User: What chemical problem does small ribosomal subunit protein bS18, from Pseudomonadota, pose for a nanobody?

Target: MARDMFKRRRYCRFSAEGIKQVDYKDVDLLKDFINENGKIIPARITGTKAKYQRQLTTAVKRARFLALLPYTDKH

Starting nanobody: QVQLVESGGGSAQPGGSLRLSCAVSGSISKLYSVGWFRQAPGKQRELVARIRSSRGIANYADSVKGRFTISRDNGWNTVYLQSNSLKPEDSAVYYCNVHTRGTYPFDQEEYWGQGTQVTVSS

Folding the sequences together gives this model.
Amino acid sequence: MARDMFKRRRYCRFSAEGIKQVDYKDVDLLKDFINENGKIIPARITGTKAKYQRQLTTAVKRARFLALLPYTDKH
Amino acid sequence: QVQLVESGGGSAQPGGSLRLSCAVSGSISKLYSVGWFRQAPGKQRELVARIRSSRGIANYADSVKGRFTISRDNGWNTVYLQSNSLKPEDSAVYYCNVHTRGTYPFDQEEYWGQGTQVTVSS
């Protein structure tokens, strides 16, 4: 099941929603792409297009620096 | 497991107004986007207005800016489209659309209502 999930074709959520630019202030969106250990989920798993993945990475780092987003939700 | 029921469609004269409603029921805790689309006969379905739950900012198609207003109640159980200054080219079936997160937060599930007809006389 987990291996089959990684084989499934996924569509880029940013493209599907018509998002032009990933906004670091949209923390609820950013959280959807961070796993339980606080790692940004790889594009091959989420289906995120390369340009959006770069923007997502930058946005998450900026949000964490500004304390809008924690480095991990687990304690 | 989201159900959408549109209402408030009907006939209007040019310059008139209609208020469309979308009753949203079911498992809405994972909802992140609600919107209105429309489709005229022989045309592709087009976005009219959308609001995302995380930011609450509404986005509109250029053809309806200043005339249409999307809104919702605090619980996201009802979504509205106030359609003012109606034109014959606004005639279409209007669909409510909702996106929720799937099993994984980066996934999405999409739900559509059955549609409500808006007819603006020419």

Expert: The site mixes basic and acidic side chains with nonpolar patches, so a binder must cover greasy surface without stranding charges. All structures and outcomes here are computed predictions, not assay measurements. Nanobody numbering is sequential, without an antibody scheme. Each step mutates the reference, the best design so far. Initially that is the starting nanobody, which the model cannot place reliably.

User: What about leucine in place of Arg52 in CDR2, with serine in place of Arg101 in CDR3?

Expert: The pair scores below the reference. Two positive charges go, but the binder still has no dependable placement, so contacts cannot explain why.

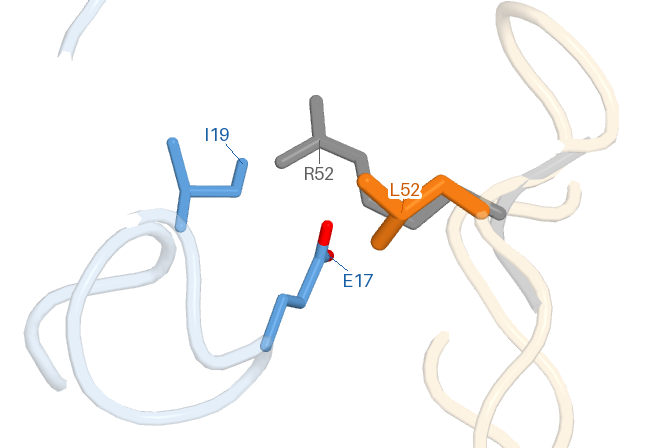
Leucine replacing Arg52 near target Glu17 and Ile19, with the old binder overlaid on the new pose (old side chain gray, new orange, target blue). Dashes in these pictures mark polar contacts in a single prediction; some don't hold up in repeat predictions, and the text doesn't count them.

User: And tyrosine in place of Arg101, with leucine in place of Phe106, also in CDR3?

Expert: This is computed to be unfavorable. The loop gains one ring and loses another, and its position on the target remains too uncertain to interpret.

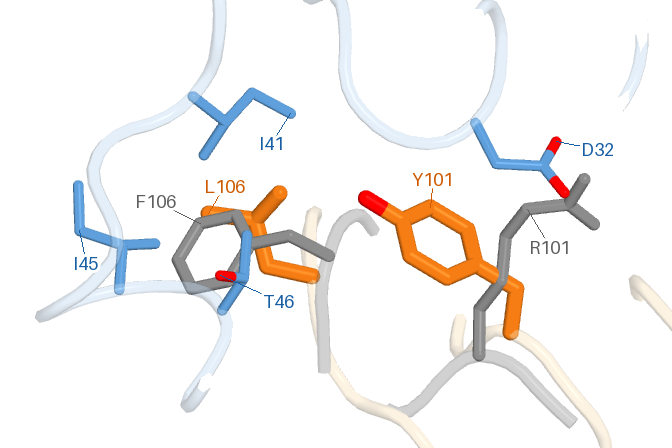
Tyr101 and Leu106 with target Asp32, Ile41, Ile45 and Thr46, the old binder overlaid on the new pose.

User: What does methionine in place of Arg55 in CDR2 do, alongside tyrosine in place of Phe106?

Expert: Together they are predicted to boost binding greatly, and become the reference. A well-defined pose emerges. Met55 lies against target Lys25 and Asp26. Tyr106 nestles among target Phe33, Ile41, Ile45 and Thr46, a largely nonpolar patch suited to a ring, and its backbone hydrogen-bonds to that of target Asp32. Either mutation could be responsible.

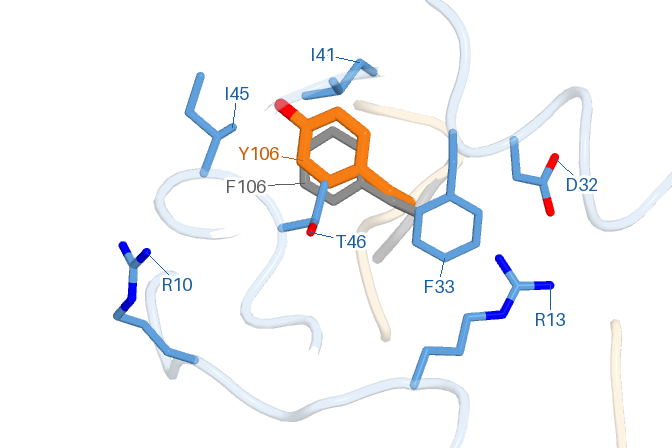
Tyrosine replacing Phe106, with target Asp32, Phe33, Ile41, Ile45 and Thr46.

User: Suppose we put lysine in place of Tyr32 in CDR1 and arginine in place of Met55.

Expert: Binding becomes far less likely, by the model, and the pose dissolves. Tyr32 rests on target Arg13 and Glu17 in the reference, and Met55 on target Lys25 and Asp26. Each new positive charge may be repelled by its basic neighbor.

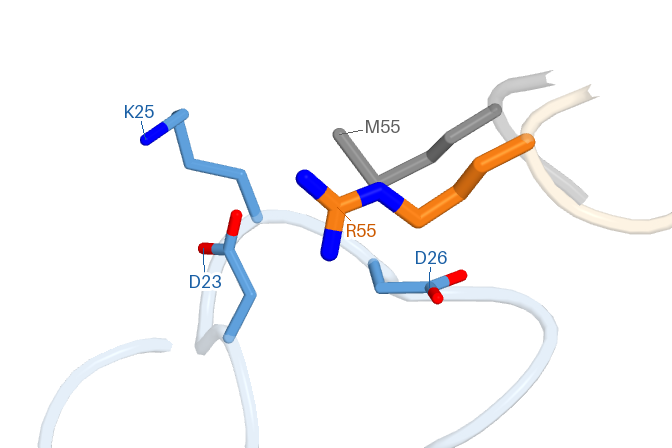
Arginine replacing Met55 near target Asp23, Lys25 and Asp26, with the variant overlaid on the earlier pose.

User: How about glycine in place of Ser54 in CDR2, and methionine in place of Glu109 in CDR3?

Expert: That scores far below the reference, with no reliable pose. Glycine removes Ser54's hydrogen bond to target Asp26 and may loosen the loop. Glu109 has no stable contact to lose, which makes the serine the likelier cause.

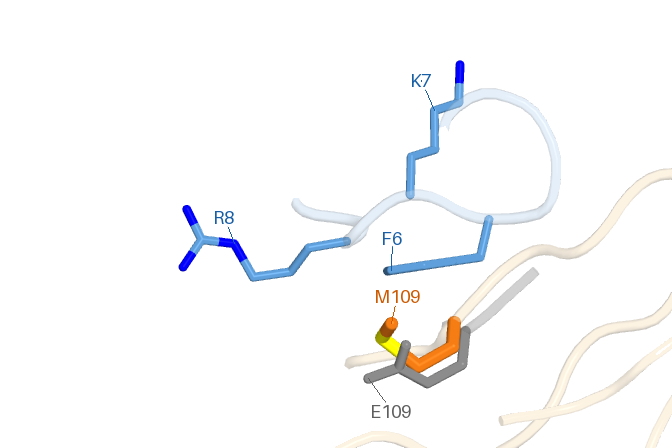
Methionine replacing Glu109, with target Phe6, Lys7 and Arg8.

User: What if leucine goes in place of both Arg52 and the CDR3 residue His99?

Expert: The change is computed to be strongly unfavorable, and the placement becomes uncertain. Arg52 touches target Ile19 and forms a salt bridge with target Asp26, while His99 hydrogen-bonds to target Glu17. Leucine can make neither polar interaction, though this pair cannot show which matters.

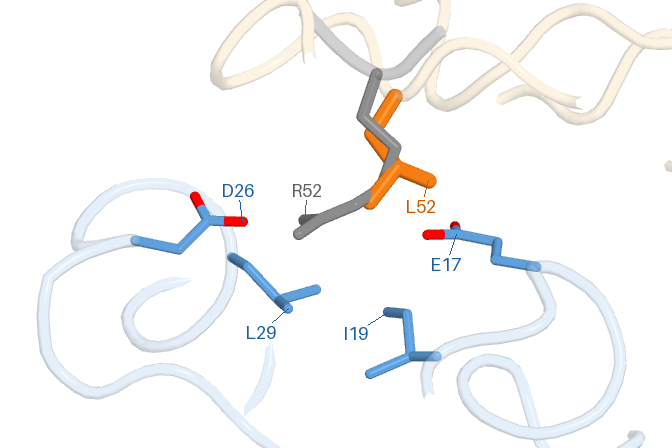
Leucine replacing Arg52, with target Glu17, Ile19, Asp26 and Leu29.

User: And phenylalanine in place of Tyr32, with lysine in place of Arg50 in CDR2?

Expert: These are predicted to diminish binding sharply. Phe32 keeps the contacts with target Arg13 and Glu17. Arg50 lies along Glu17 and forms a salt bridge with it, whereas Lys50 only grazes that residue and target Ala16. The pose moves and His99 loses its bond to Glu17. Arginine's reach and shape may matter beyond its charge.

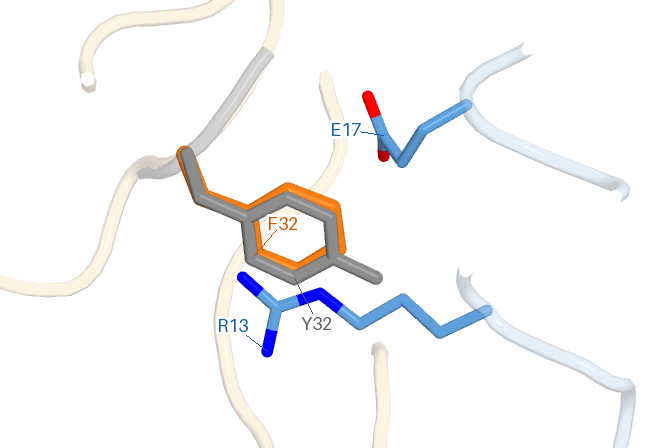
Phenylalanine replacing Tyr32 beside target Arg13 and Glu17.

User: What about tryptophan in place of Tyr32, with glycine in place of Ser54?

Expert: This variant is much less likely to bind, by the model. Trp32 still covers target Arg13 and Glu17, but Gly54 offers target Asp26 no hydrogen bond. His99 gains contact with target Ala16, while Arg101's contact and Tyr106's backbone bond with target Asp32 disappear. A second loss involving glycine suggests the serine matters.

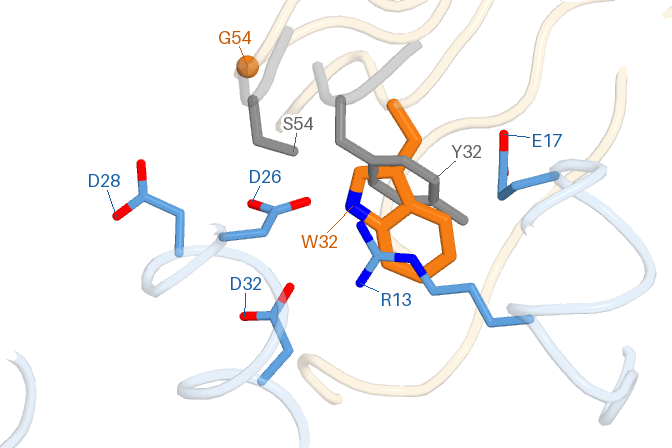
Trp32 and Gly54 with target Arg13, Glu17 and Asp26.

User: How does leucine in place of Arg52 fare with valine in place of Gln108 in CDR3?

Expert: It scores above the reference, and both mutations carry forward. Leu52 gives up the salt bridge to target Asp26 but sits against target Glu17 and Ile19. Val108 settles onto target Arg13, which glutamine only brushes, and His99 gains packing against target Ala16 and Glu17. Closer nonpolar contact plausibly compensates for the bridge. This also points to His99 as the costly loss in the double leucine variant.

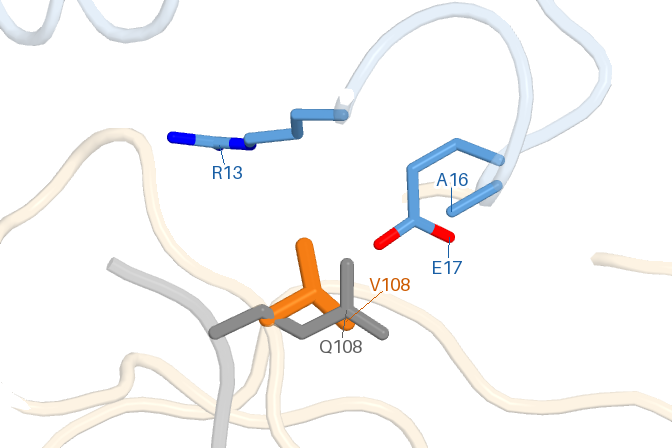
Valine replacing Gln108, with target Arg13, Ala16 and Glu17.

User: What about tryptophan in place of Tyr32, and phenylalanine in place of Glu110 in CDR3?

Expert: The combination is computed to be unfavorable. Trp32 stays against target Arg13 but lacks the hydrogen bond tyrosine now makes to it. Phe110 reaches target Tyr11 and Ala16, where glutamate has no lasting contact, while Arg50 loses its salt bridge to target Glu17. The added aromatic surface apparently does not repay the changes.

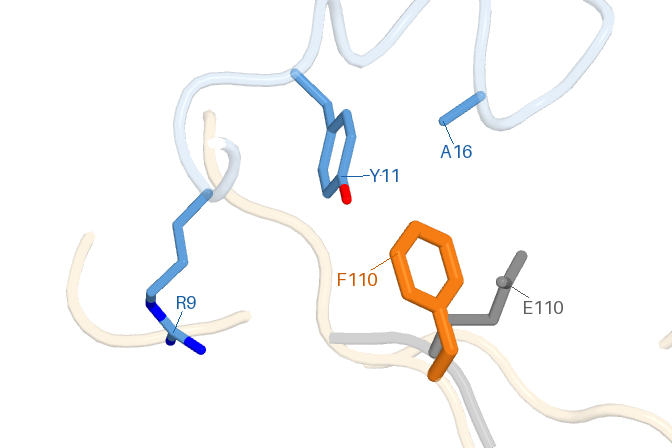
Phenylalanine replacing Glu110, with target Arg9, Tyr11 and Ala16.

User: And threonine in place of Ser33 in CDR1, with leucine in place of Arg50?

Expert: Those are predicted to diminish binding greatly. Thr33 touches target Glu17 without serine's hydrogen bond, and Leu50 trades a salt bridge for a glancing contact. His99 also lets go of Glu17, and Tyr32 loses its bond to target Arg13. Stripping the carboxylate of its polar partners is probably expensive.

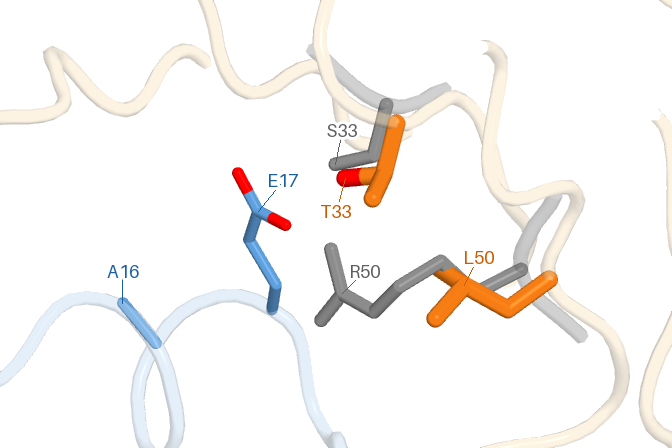
Thr33 and Leu50 beside target Ala16 and Glu17.

User: What happens with glutamate in place of Met55 and tyrosine in place of Val108?

Expert: The pair scores about level with the reference, which stays. Glu55 keeps methionine's contact with target Asp26 but brings like charges together. Tyr108 extends from target Arg13 to Ala16. Elsewhere, binder Asn59 gains a hydrogen bond to target Gly18's backbone, while Tyr32 loses its bond to Arg13. Both positions may be tolerant, or the effects may cancel.

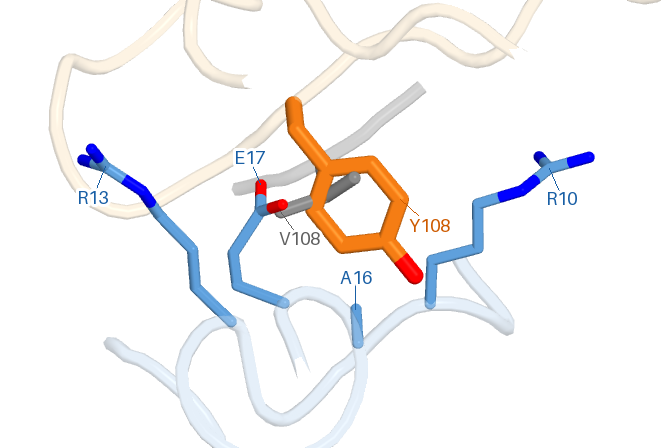
Tyrosine replacing Val108, with target Arg10, Arg13, Ala16 and Glu17.

User: How about glutamate in place of Leu52, and phenylalanine in place of His99?

Expert: By the model, this is far less likely to bind. Glu52 leaves target Glu17 and Ile19 for Gly18. Phe99 touches target Tyr11 and Ala16 but cannot hydrogen-bond to Glu17 as histidine does. Ser33 and Arg50 lose their hold on Glu17 too. Adding an acid nearby while removing a donor probably disrupts that network.

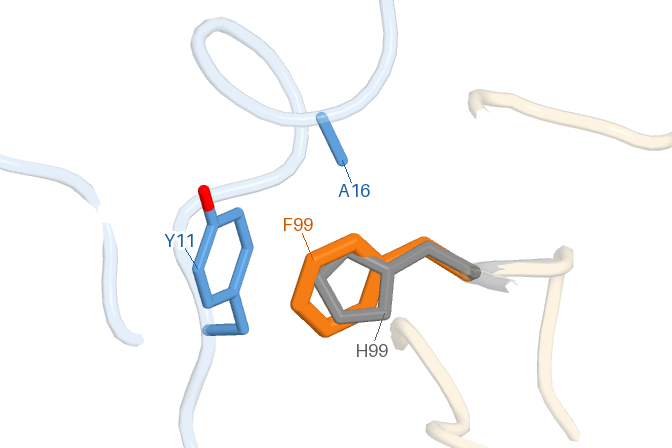
Phenylalanine replacing His99 near target Tyr11 and Ala16, the old binder overlaid on the new pose.

User: And leucine in place of His99, with isoleucine in place of Val108?

Expert: That scores well below the reference. Leu99 keeps target Ala16 but loses Glu17. Ile108 spreads from target Arg13 to Tyr11 and Ala16, and Glu110 hydrogen-bonds to Tyr11. However, the binder shifts, breaking the Ser33 and Arg50 links to Glu17 and the Ser54 bond to target Asp26. Extra packing seems a poor substitute for these anchors.

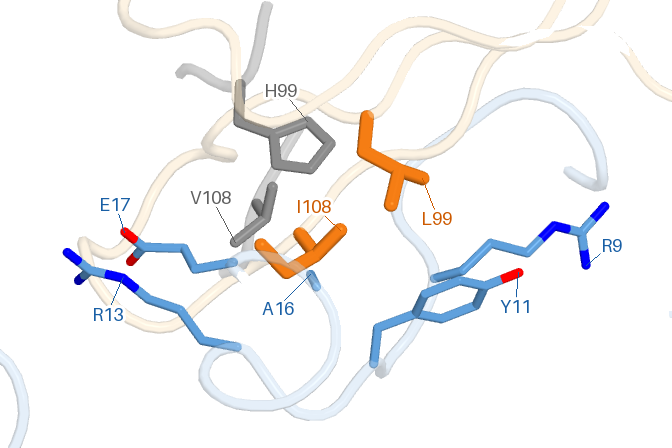
Leu99 and Ile108 with target Tyr11, Arg13, Ala16 and Glu17.

User: What about leucine in place of Tyr32, and glutamate in place of Asp107 in CDR3?

Expert: This is computed to be favorable and becomes the reference. Leu32 leans on target Arg13 without tyrosine's hydrogen bond. Asp107 skims target Arg9, whereas Glu107 has no persistent contact. Arg101 gains packing and a salt bridge with target Asp32, despite nearing Arg13's positive charge, while Arg50 loses its bridge to target Glu17. The benefit may be indirect, and neither mutation is isolated.

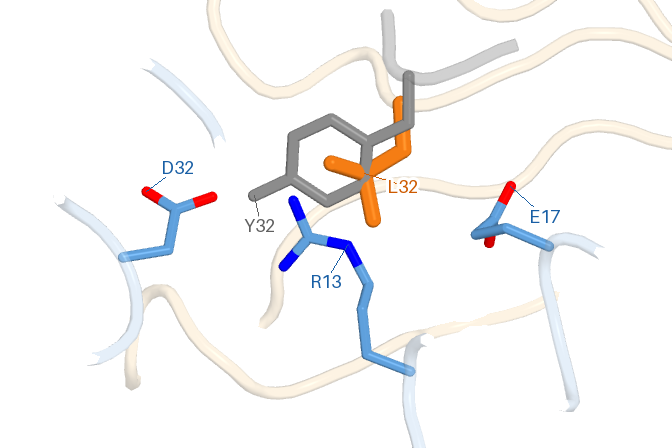
Leucine replacing Tyr32, with target Arg13, Glu17 and Asp32.

User: Suppose aspartate goes in place of Leu32, with tyrosine in place of Pro105 in CDR3.

Expert: A large drop in binding is predicted. The binder's Asp32 turns leucine's contact with target Arg13 into a salt bridge, but presses against the like-charged target Glu17. Tyr105 keeps proline's backbone bond to Arg13 and its contact with target Asp32. Arg50 regains its bridge to Glu17, yet repulsion or lost proline rigidity may outweigh both bridges.

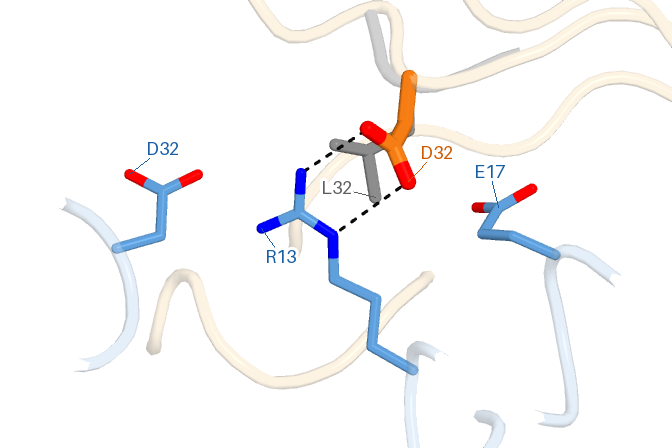
Aspartate replacing Leu32, with target Arg13, Glu17 and Asp32.

User: And tryptophan in place of Leu32, with asparagine in place of Ser33?

Expert: These are computed to be highly unfavorable. Trp32 extends beyond target Arg13 to Ala16 and Glu17, and Asn33 bonds to Ala16's backbone instead of Glu17. The binder moves, separating Arg50 from Glu17, and Ser54 and Met55 from target Asp26. The larger side chains may push CDR2 out of position.

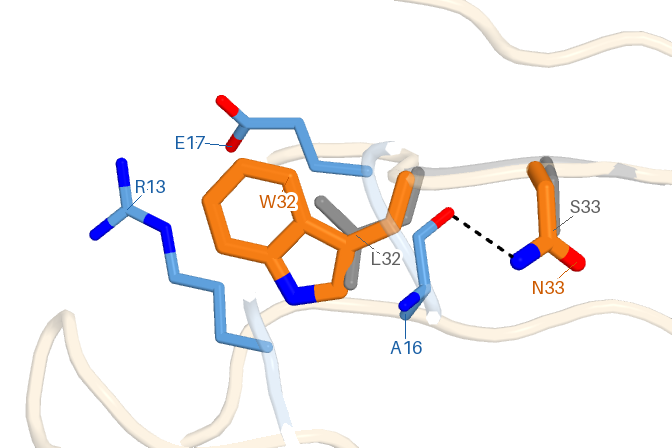
Trp32 and Asn33 with target Arg13, Ala16 and Glu17, the old binder overlaid on the new pose.

User: Which design comes out best overall?

Expert: The one carrying Leu32, Leu52, Met55, Tyr106, Glu107 and Val108. It scores far above the start, with a confidently predicted interface.

Its sequence: QVQLVESGGGSAQPGGSLRLSCAVSGSISKLLSVGWFRQAPGKQRELVARILSSMGIANYADSVKGRFTISRDNGWNTVYLQSNSLKPEDSAVYYCNVHTRGTYPYEVEEYWGQGTQVTVSS

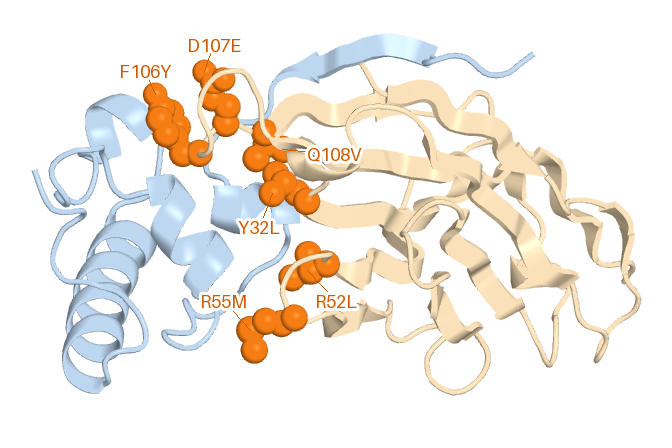
The whole final complex, with the target pale blue, the binder pale orange and the side chains that differ from the start as orange spheres.

User: What does this target want from a binder?

Expert: The predictions favor polar partners for its acidic residues: Ser33 and His99 hydrogen-bonding to target Glu17 with Arg50 alongside, Ser54 bonding to target Asp26, and Arg101 pairing with target Asp32.

Around those, they favor uncharged packing: Leu32 and Val108 on target Arg13, Leu52 on target Ile19, Met55 on target Lys25 and Asp26, and Tyr106 in the patch around target Phe33 and Ile45. Pro105 adds a backbone bond to Arg13. Val108, Glu110 and framework Trp112 pair backbone to backbone with target Arg10, Arg8 and Met5, and Glu110 also forms a salt bridge with Arg10.

Because the mutations come in pairs, individual preferences remain inferences. Still, the predictions argue against replacing Ser33, Arg50, Ser54 or His99, against tryptophan or a charge at binder position 32, and against trading polar anchors for extra bulk.